# Tuning a minibinder against a Colwelliaceae pyrophosphokinase

The starting design is an 84-residue minibinder that lays its second helix against helices and a loop of its target, 2-amino-4-hydroxy-6-hydroxymethyldihydropteridine pyrophosphokinase from Colwelliaceae.

Target sequence: MPFYIVAVGSNINAQVNIHQAFELIEKIDSQASMATLLSTEPVGFTEQADFTNTAFSFDCVLNATDLKAHLKIIENQLGRVRTSNKNGPRPIDLDIVKIDNDIVDDDYHQYDFVKKSVDELVSKRAMKNK

Starting design: SKLERAENAKEQLLRLAKDQPVIYIIAVIAAFFRVKEAIEDGKNAEEKIKEIVASLKKTLASLPKEEREKFYKVIDKFFEEVKQ

Computed backbone of the complex, before any changes:
């Protein structure tokens, strides 16, 4: 069963939206884990509210393509609006970063907050499996 | 229409999935979200749906044989209808 780590971001009602998304992930795996919430400045723009970032880890029988579809369903359910304005509100962003031992999103290498959250969950998983 | 056939197949699969672990409900909904996108886009819809169906069957292979065969019957009928 694949092990996934999903990067999570929110720039509006972040505590509510992040925890609602996590409840939906717990339906996939009741032993899902959430990394420490991090407050970060928005990338490339200083006029937006601070972005809250975390990550979720869980086991899931779905392959990456089907899981991506499910993550898009969660994003839509929580009010994501896909407009030409890339800087609009993002109630929740969910992106697969790691599948088993493979990093599949270069954001892991480019952003310290992504690396920090992912590494926290990798460490947590390794301790859990002992 | 292909969309009506997809909604009918999804509904039948969800009735089967309600007696199974919730991951299979999630799998059916995700697969038919992708089927709907493929039909609405129109470009290479049959090839995309074939891939989606194969992926859903692979996920369902985790079920006991007796249970997954019930799903496969509905999926195979749906795919034959889409090809017409």
């Amino acid at each position: 069963m694949p092990f996934y780590i999903v990067a999570v971001g929110s720039n509006i009602n972040a505590q509510v939206n992040i925890h609602q998304a996590f409840e939906l992930i717990e339906k996939i795996d009741s032993q899902a884990s959430m990394a420490t919430l991090l407050s970060t400045e928005p990338v490339g723009f200083t006029e937006q509210a601070d972005f809250t970032n975390t990550a979720f880890s869980f086991d899931c029988v779905l392959n990456a393509t089907d899981l991506k579809a499910h993550l898009k369903i969660i994003e839509n359910q929580l009010g994501r609006v896909r407009t030409s304005n890339k800087n609009g509100p993002r109630p929740i962003d969910l992106d697969i970063v790691k599948i088993d031992n493979d990093i599949v999103d270069d954001d892991y290498h480019q952003y310290d907050f992504v690396k920090k959250s992912v590494d926290e969950l990798v460490s947590k998983r390794a301790m859990k499996n002992k | 229409s292909k969309l009506e056939r997809a909604e009918n197949a999804k509904e039948q699969l969800l009735r089967l999935a309600k007696d199974q672990p919730v991951i299979y409900i999630i799998a059916v909904i995700a697969a038919f979200f992708r089927v709907k996108e493929a039909i609405e886009d129109g470009k290479n819809a049959e090839e995309k749906i074939k891939e989606i169906v194969a992926s859903l069957k692979k996920t369902l292979a985790s079920l006991p044989k007796e249970e997954r065969e019930k799903f496969y019957k509905v999926i195979d009928k749906f795919f034959e209808e889409v090809k017409q």

Along binder helix 2, Ile23 rests on the target's loop residues Val61 and Leu62, Ile26 on its Ile28 and His70, and Phe33 on its Lys72 and Ile73. Binder Arg34 lies against target Thr65 and Ala69 and forms a salt bridge with Asp66, while binder Glu37 pairs with target Lys72. From helix 3, Ser55 hydrogen-bonds to target Asn63 and Asp66.

All structures and binding effects here are model predictions, so experiments might show something different.

## The nonpolar face of helix 2

Step 1. Upon p.Ile26Leu in the binder, the complex is predicted to form far less readily. Isoleucine sits against target Ile28 and His70, whereas the leucine variant cannot be placed reliably. The two side chains are equal in size, which suggests that the position of the branch matters.

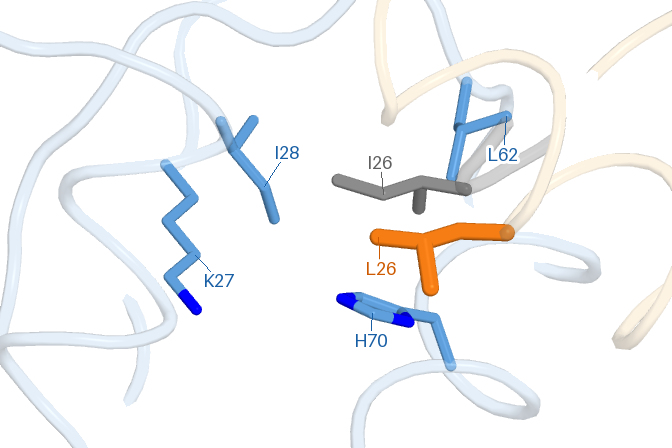
Binder mutation p.Ile26Leu, with the old side chain in gray, the new one in orange, and target Lys27, Ile28, Leu62 and His70 in blue. The close-ups each come from a single predicted structure, whose polar contacts are dashed; only those that persist from model to model count as bonds in the text.

Step 2. If p.Ala30Ser is applied to the starting design, predicted binding drops sharply. Alanine only grazes target Asp66, Ala69, His70 and Ile73, and serine leaves no dependable binding mode. A hydroxyl enclosed here may give up water without finding a hydrogen-bond partner.

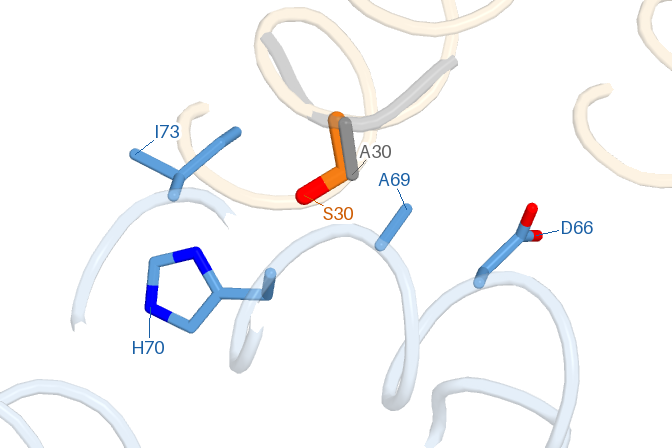
p.Ala30Ser beside target Asp66, Ala69, His70 and Ile73.

Step 3. On this prediction, p.Ile23Leu makes binding much weaker. Isoleucine leans on target Val61 and Leu62, but with leucine the binder's placement is uncertain. The loop seems to need a particular shape as well as hydrophobicity.

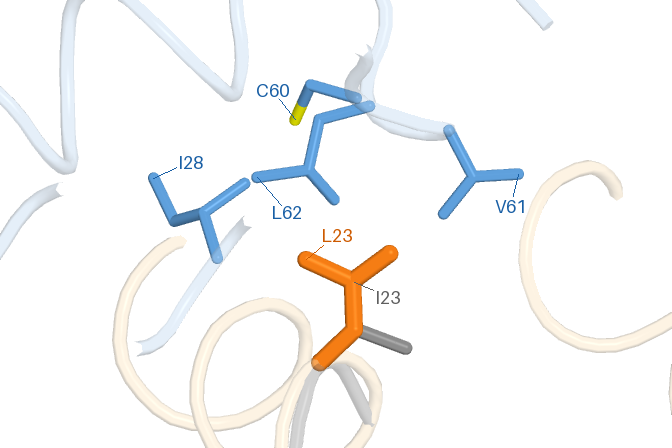
p.Ile23Leu overlaid on the earlier pose, with target Ile28, Cys60, Val61 and Leu62.

Step 4. p.Phe33Val versus the best design so far: far weaker predicted binding. The ring covers target Lys72 and Ile73, and no convincing complex emerges with valine. Valine has less reach and suits a helix less well, and either could contribute.

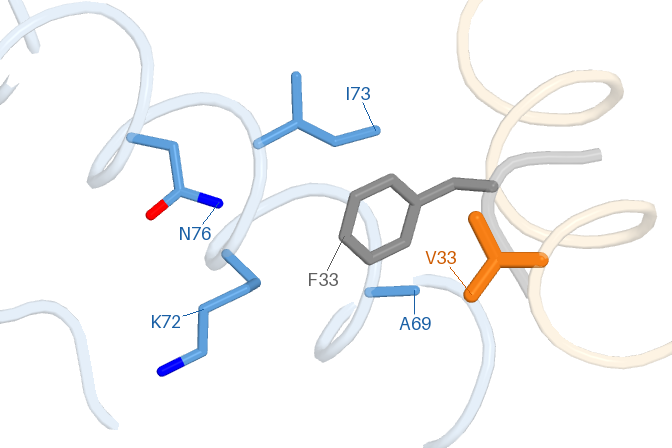
p.Phe33Val beside target Ala69, Lys72, Ile73 and Asn76.

## The salt bridges

Step 5. Per the model, p.Glu37Arg probably lowers affinity. The salt bridge to target Lys72 disappears, and the binder adopts a different pose in which Arg37 hydrogen-bonds to target Asn17 and Gln20. Repulsion between arginine and lysine plausibly disfavors the original arrangement.

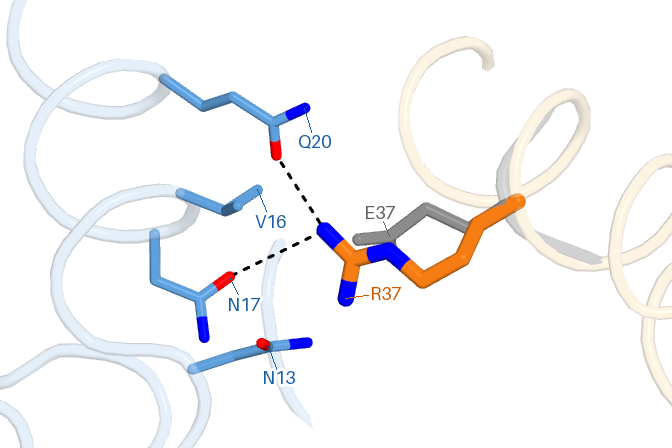
p.Glu37Arg with the old binder overlaid on the new pose, near target Asn13, Val16, Asn17 and Gln20.

Step 6. When p.Arg34Asn is modeled, the complex is greatly destabilized. Arginine lies along target Thr65 and Ala69 and pairs with Asp66, while the variant has no trustworthy pose. Short, neutral asparagine probably replaces neither the reach nor the charge.

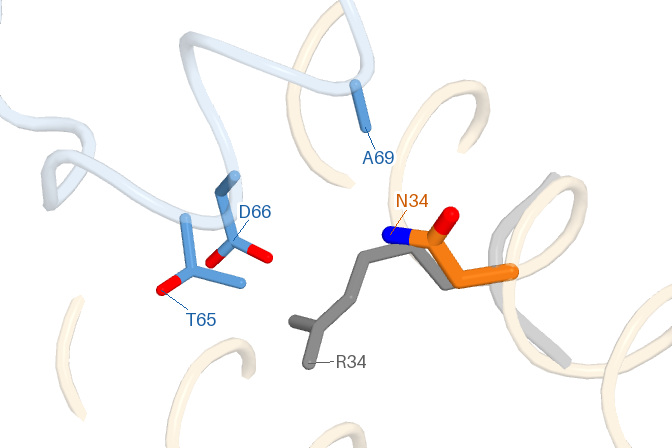
p.Arg34Asn overlaid on the earlier pose, with target Thr65, Asp66 and Ala69.

## The two ends of the nonpolar face

Step 7. Upon p.Ile23Gly, the modeled complex forms much less readily. No side chain remains to meet target Val61 and Leu62, and the binder finds no clear position. Glycine may also loosen the helix, although the leucine result points to isoleucine's specific fit.

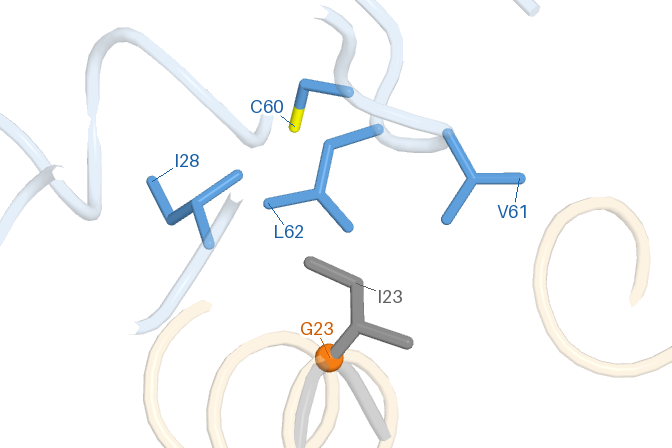
p.Ile23Gly overlaid on the earlier pose, with target Ile28, Cys60, Val61 and Leu62.

Step 8. If p.Phe33Asp is applied, binding is expected to fall steeply. Aspartate might seem a natural partner for target Lys72, yet it yields no reliable complex. As with valine, losing the ring's broad contact with target Lys72 and Ile73 is a likely cause.

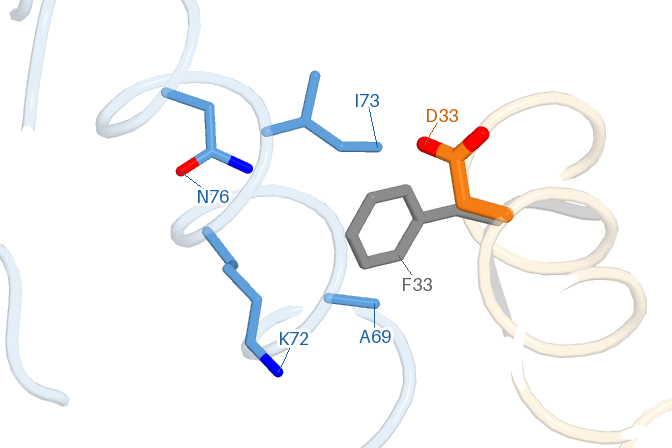
p.Phe33Asp overlaid on the earlier pose, with target Ala69, Lys72, Ile73 and Asn76.

## The rim of the interface

Step 9. On this prediction, p.Val22Thr makes binding weaker, so the starting design remains the best design so far. Both side chains, early in helix 2, merely brush target Lys27. The contacts do not explain the loss.

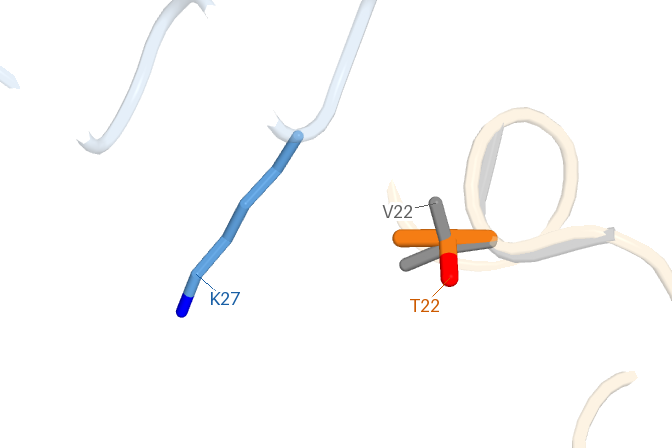
p.Val22Thr beside target Lys27.

Step 10. p.Ile25Glu versus the best design so far: far stronger predicted binding, and the mutation is carried forward. Neither residue at this helix 2 position holds a steady contact with the target, so the effect appears indirect. Glutamate may suit a water-exposed site better than isoleucine, or improve long-range electrostatics.

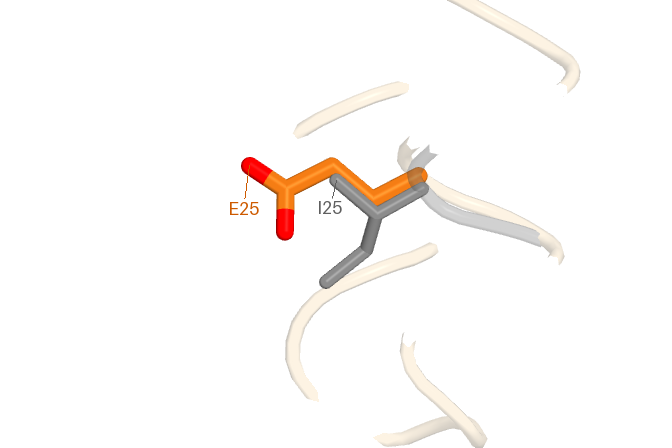
p.Ile25Glu, with no target residue close enough to be drawn.

Step 11. Per the model, adding p.Ile29Glu probably boosts affinity, and the best design so far now carries both glutamates. One helical turn beyond position 25, the old and new side chains both just skim target Ile73. No new contact accounts for the gain, but a charged group may again suit the solvent at the rim.

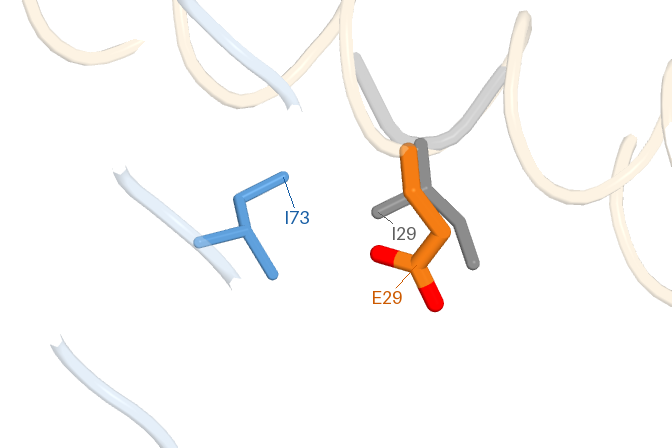
p.Ile29Glu beside target Ile73.

## Along the target helix bearing Asp66 and Ile73

Step 12. When p.Ser55Phe is modeled, the complex is destabilized relative to the two-glutamate design. Serine's hydrogen bonds from helix 3 to target Asn63 and Asp66 give way to glancing contact. Binder Ala30 now settles against target Asp66, which apparently does not make up for the missing hydroxyl.

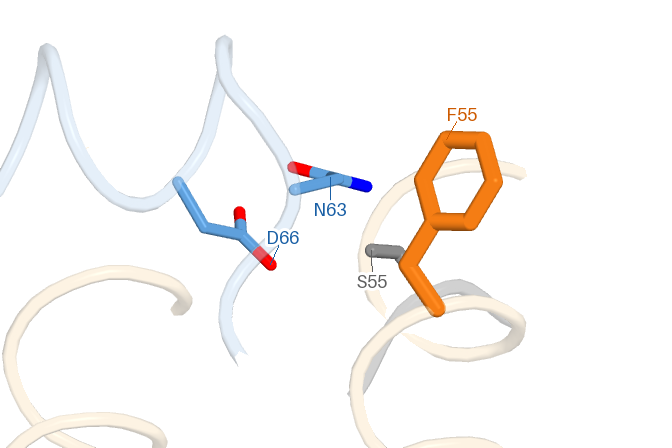
p.Ser55Phe beside target Asn63 and Asp66.

Step 13. Upon p.Phe33Tyr, the complex is predicted to form about as readily, and phenylalanine stays. In the best design so far the ring rests on target Ala69, Lys72 and Ile73, and tyrosine does the same. The ring seems to do the work, with the hydroxyl simply tolerated.

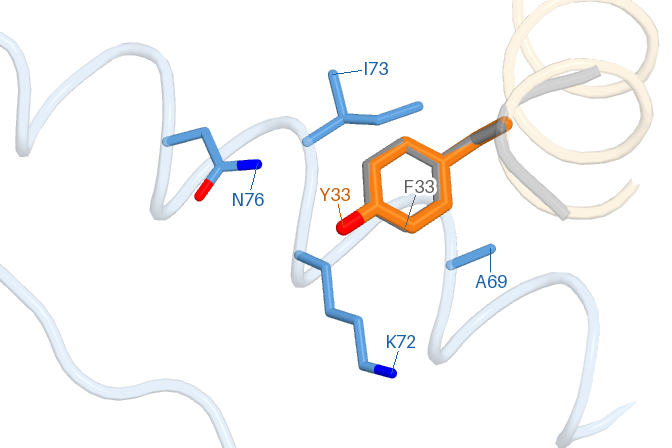
p.Phe33Tyr beside target Ala69, Lys72, Ile73 and Asn76.

Step 14. If p.Arg34Trp is applied, computed binding goes down. Tryptophan keeps the packing against target Thr65 and Ala69 and adds a hydrogen bond to the Thr65 backbone. Binder Ile23 and Ala30 also gain contact with target Leu62 and Asp66, respectively. However, the salt bridge to Asp66 is gone, which, together with the asparagine result, suggests that the positive charge matters more than extra contacts.

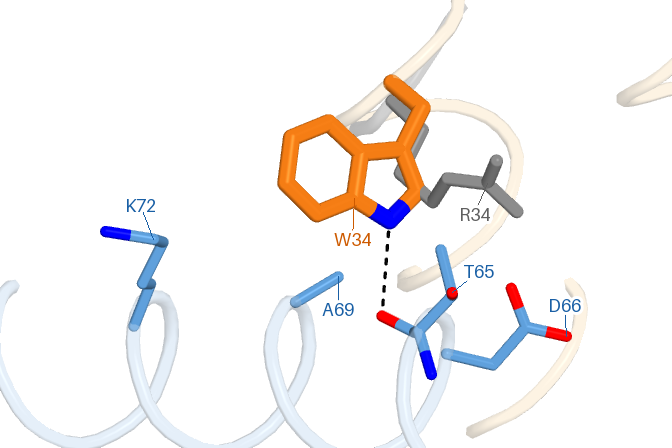
p.Arg34Trp beside target Thr65, Asp66, Ala69 and Lys72.

Step 15. On this prediction, p.Ala30Leu makes binding far weaker. Alanine nestles against target His70 in the best design so far, whereas leucine presses on Asp66. Binder Ile23 gains contact with target Cys60 and Leu62, and binder Tyr24 with Val61, but binder Phe33 loses its hold on Ala69, Lys72 and Ile73. The added bulk seems to tip the helix toward the loop. Since serine also fares badly, this site appears to favor a residue both small and nonpolar.

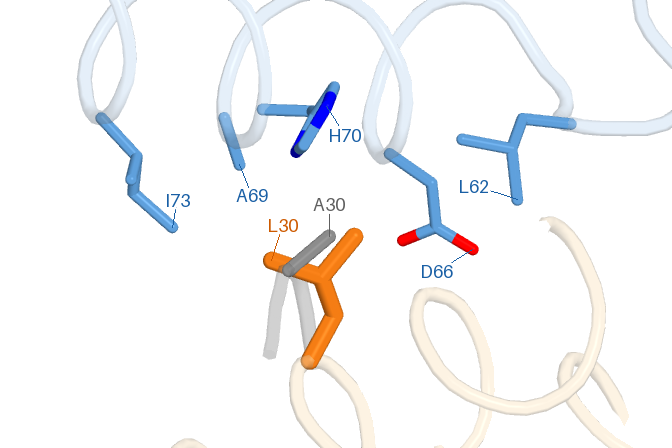
p.Ala30Leu beside target Leu62, Asp66, Ala69, His70 and Ile73.

Step 16. p.Phe33Ala versus the best design so far: weaker predicted binding. Packing across target Ala69, Lys72 and Ile73 shrinks to a faint touch on Ile73, consistent with a need for the ring. The penalty is smaller than for valine or aspartate, but those mutations are made without the two glutamates, so the comparison is indirect.

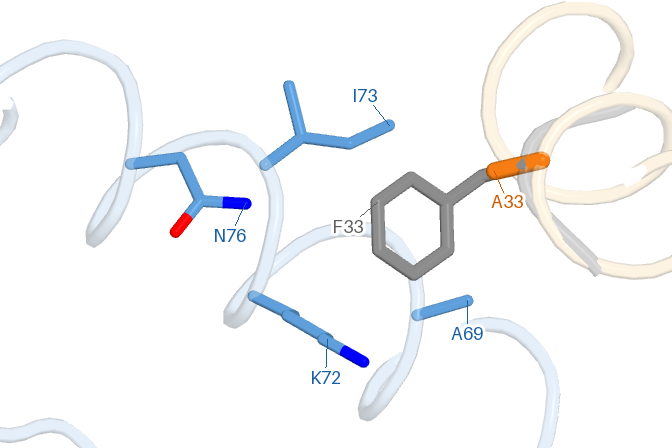
p.Phe33Ala beside target Ala69, Lys72, Ile73 and Asn76.

## The whole interface

The highest-ranked design in the series carries p.Ile25Glu and p.Ile29Glu. It is predicted to bind far better than the starting design, and its interface is modeled with confidence.

Final design: SKLERAENAKEQLLRLAKDQPVIYEIAVEAAFFRVKEAIEDGKNAEEKIKEIVASLKKTLASLPKEEREKFYKVIDKFFEEVKQ

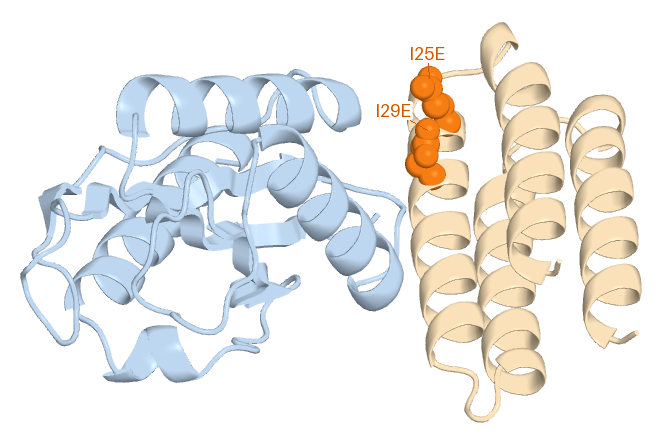
The final complex, with the target in pale blue, the binder in pale orange, and the side chains from p.Ile25Glu and p.Ile29Glu as orange spheres.

For this target, the predictions favor a closely fitted nonpolar stripe on binder helix 2: isoleucine at 23 against target Val61, isoleucine at 26 and a small alanine at 30 against target His70, and phenylalanine or tyrosine at 33 across target Ala69, Lys72 and Ile73. Around it they favor matched polar partners, with binder Arg34 for target Asp66, binder Glu37 for target Lys72, and binder Ser55 for target Asn63 and Asp66. At binder positions 25 and 29, which make little or no contact, glutamate ranks above isoleucine, though polarity does not help everywhere on the rim, since valine ranks above threonine at 22.

The predictions argue against reshaping the binder's isoleucines at 23 and 26, adding bulk or a hydroxyl at 30, removing the ring at 33, reversing the charge at 37, or trading the salt bridge at 34 or the hydrogen bonds at 55 for a large aromatic side chain.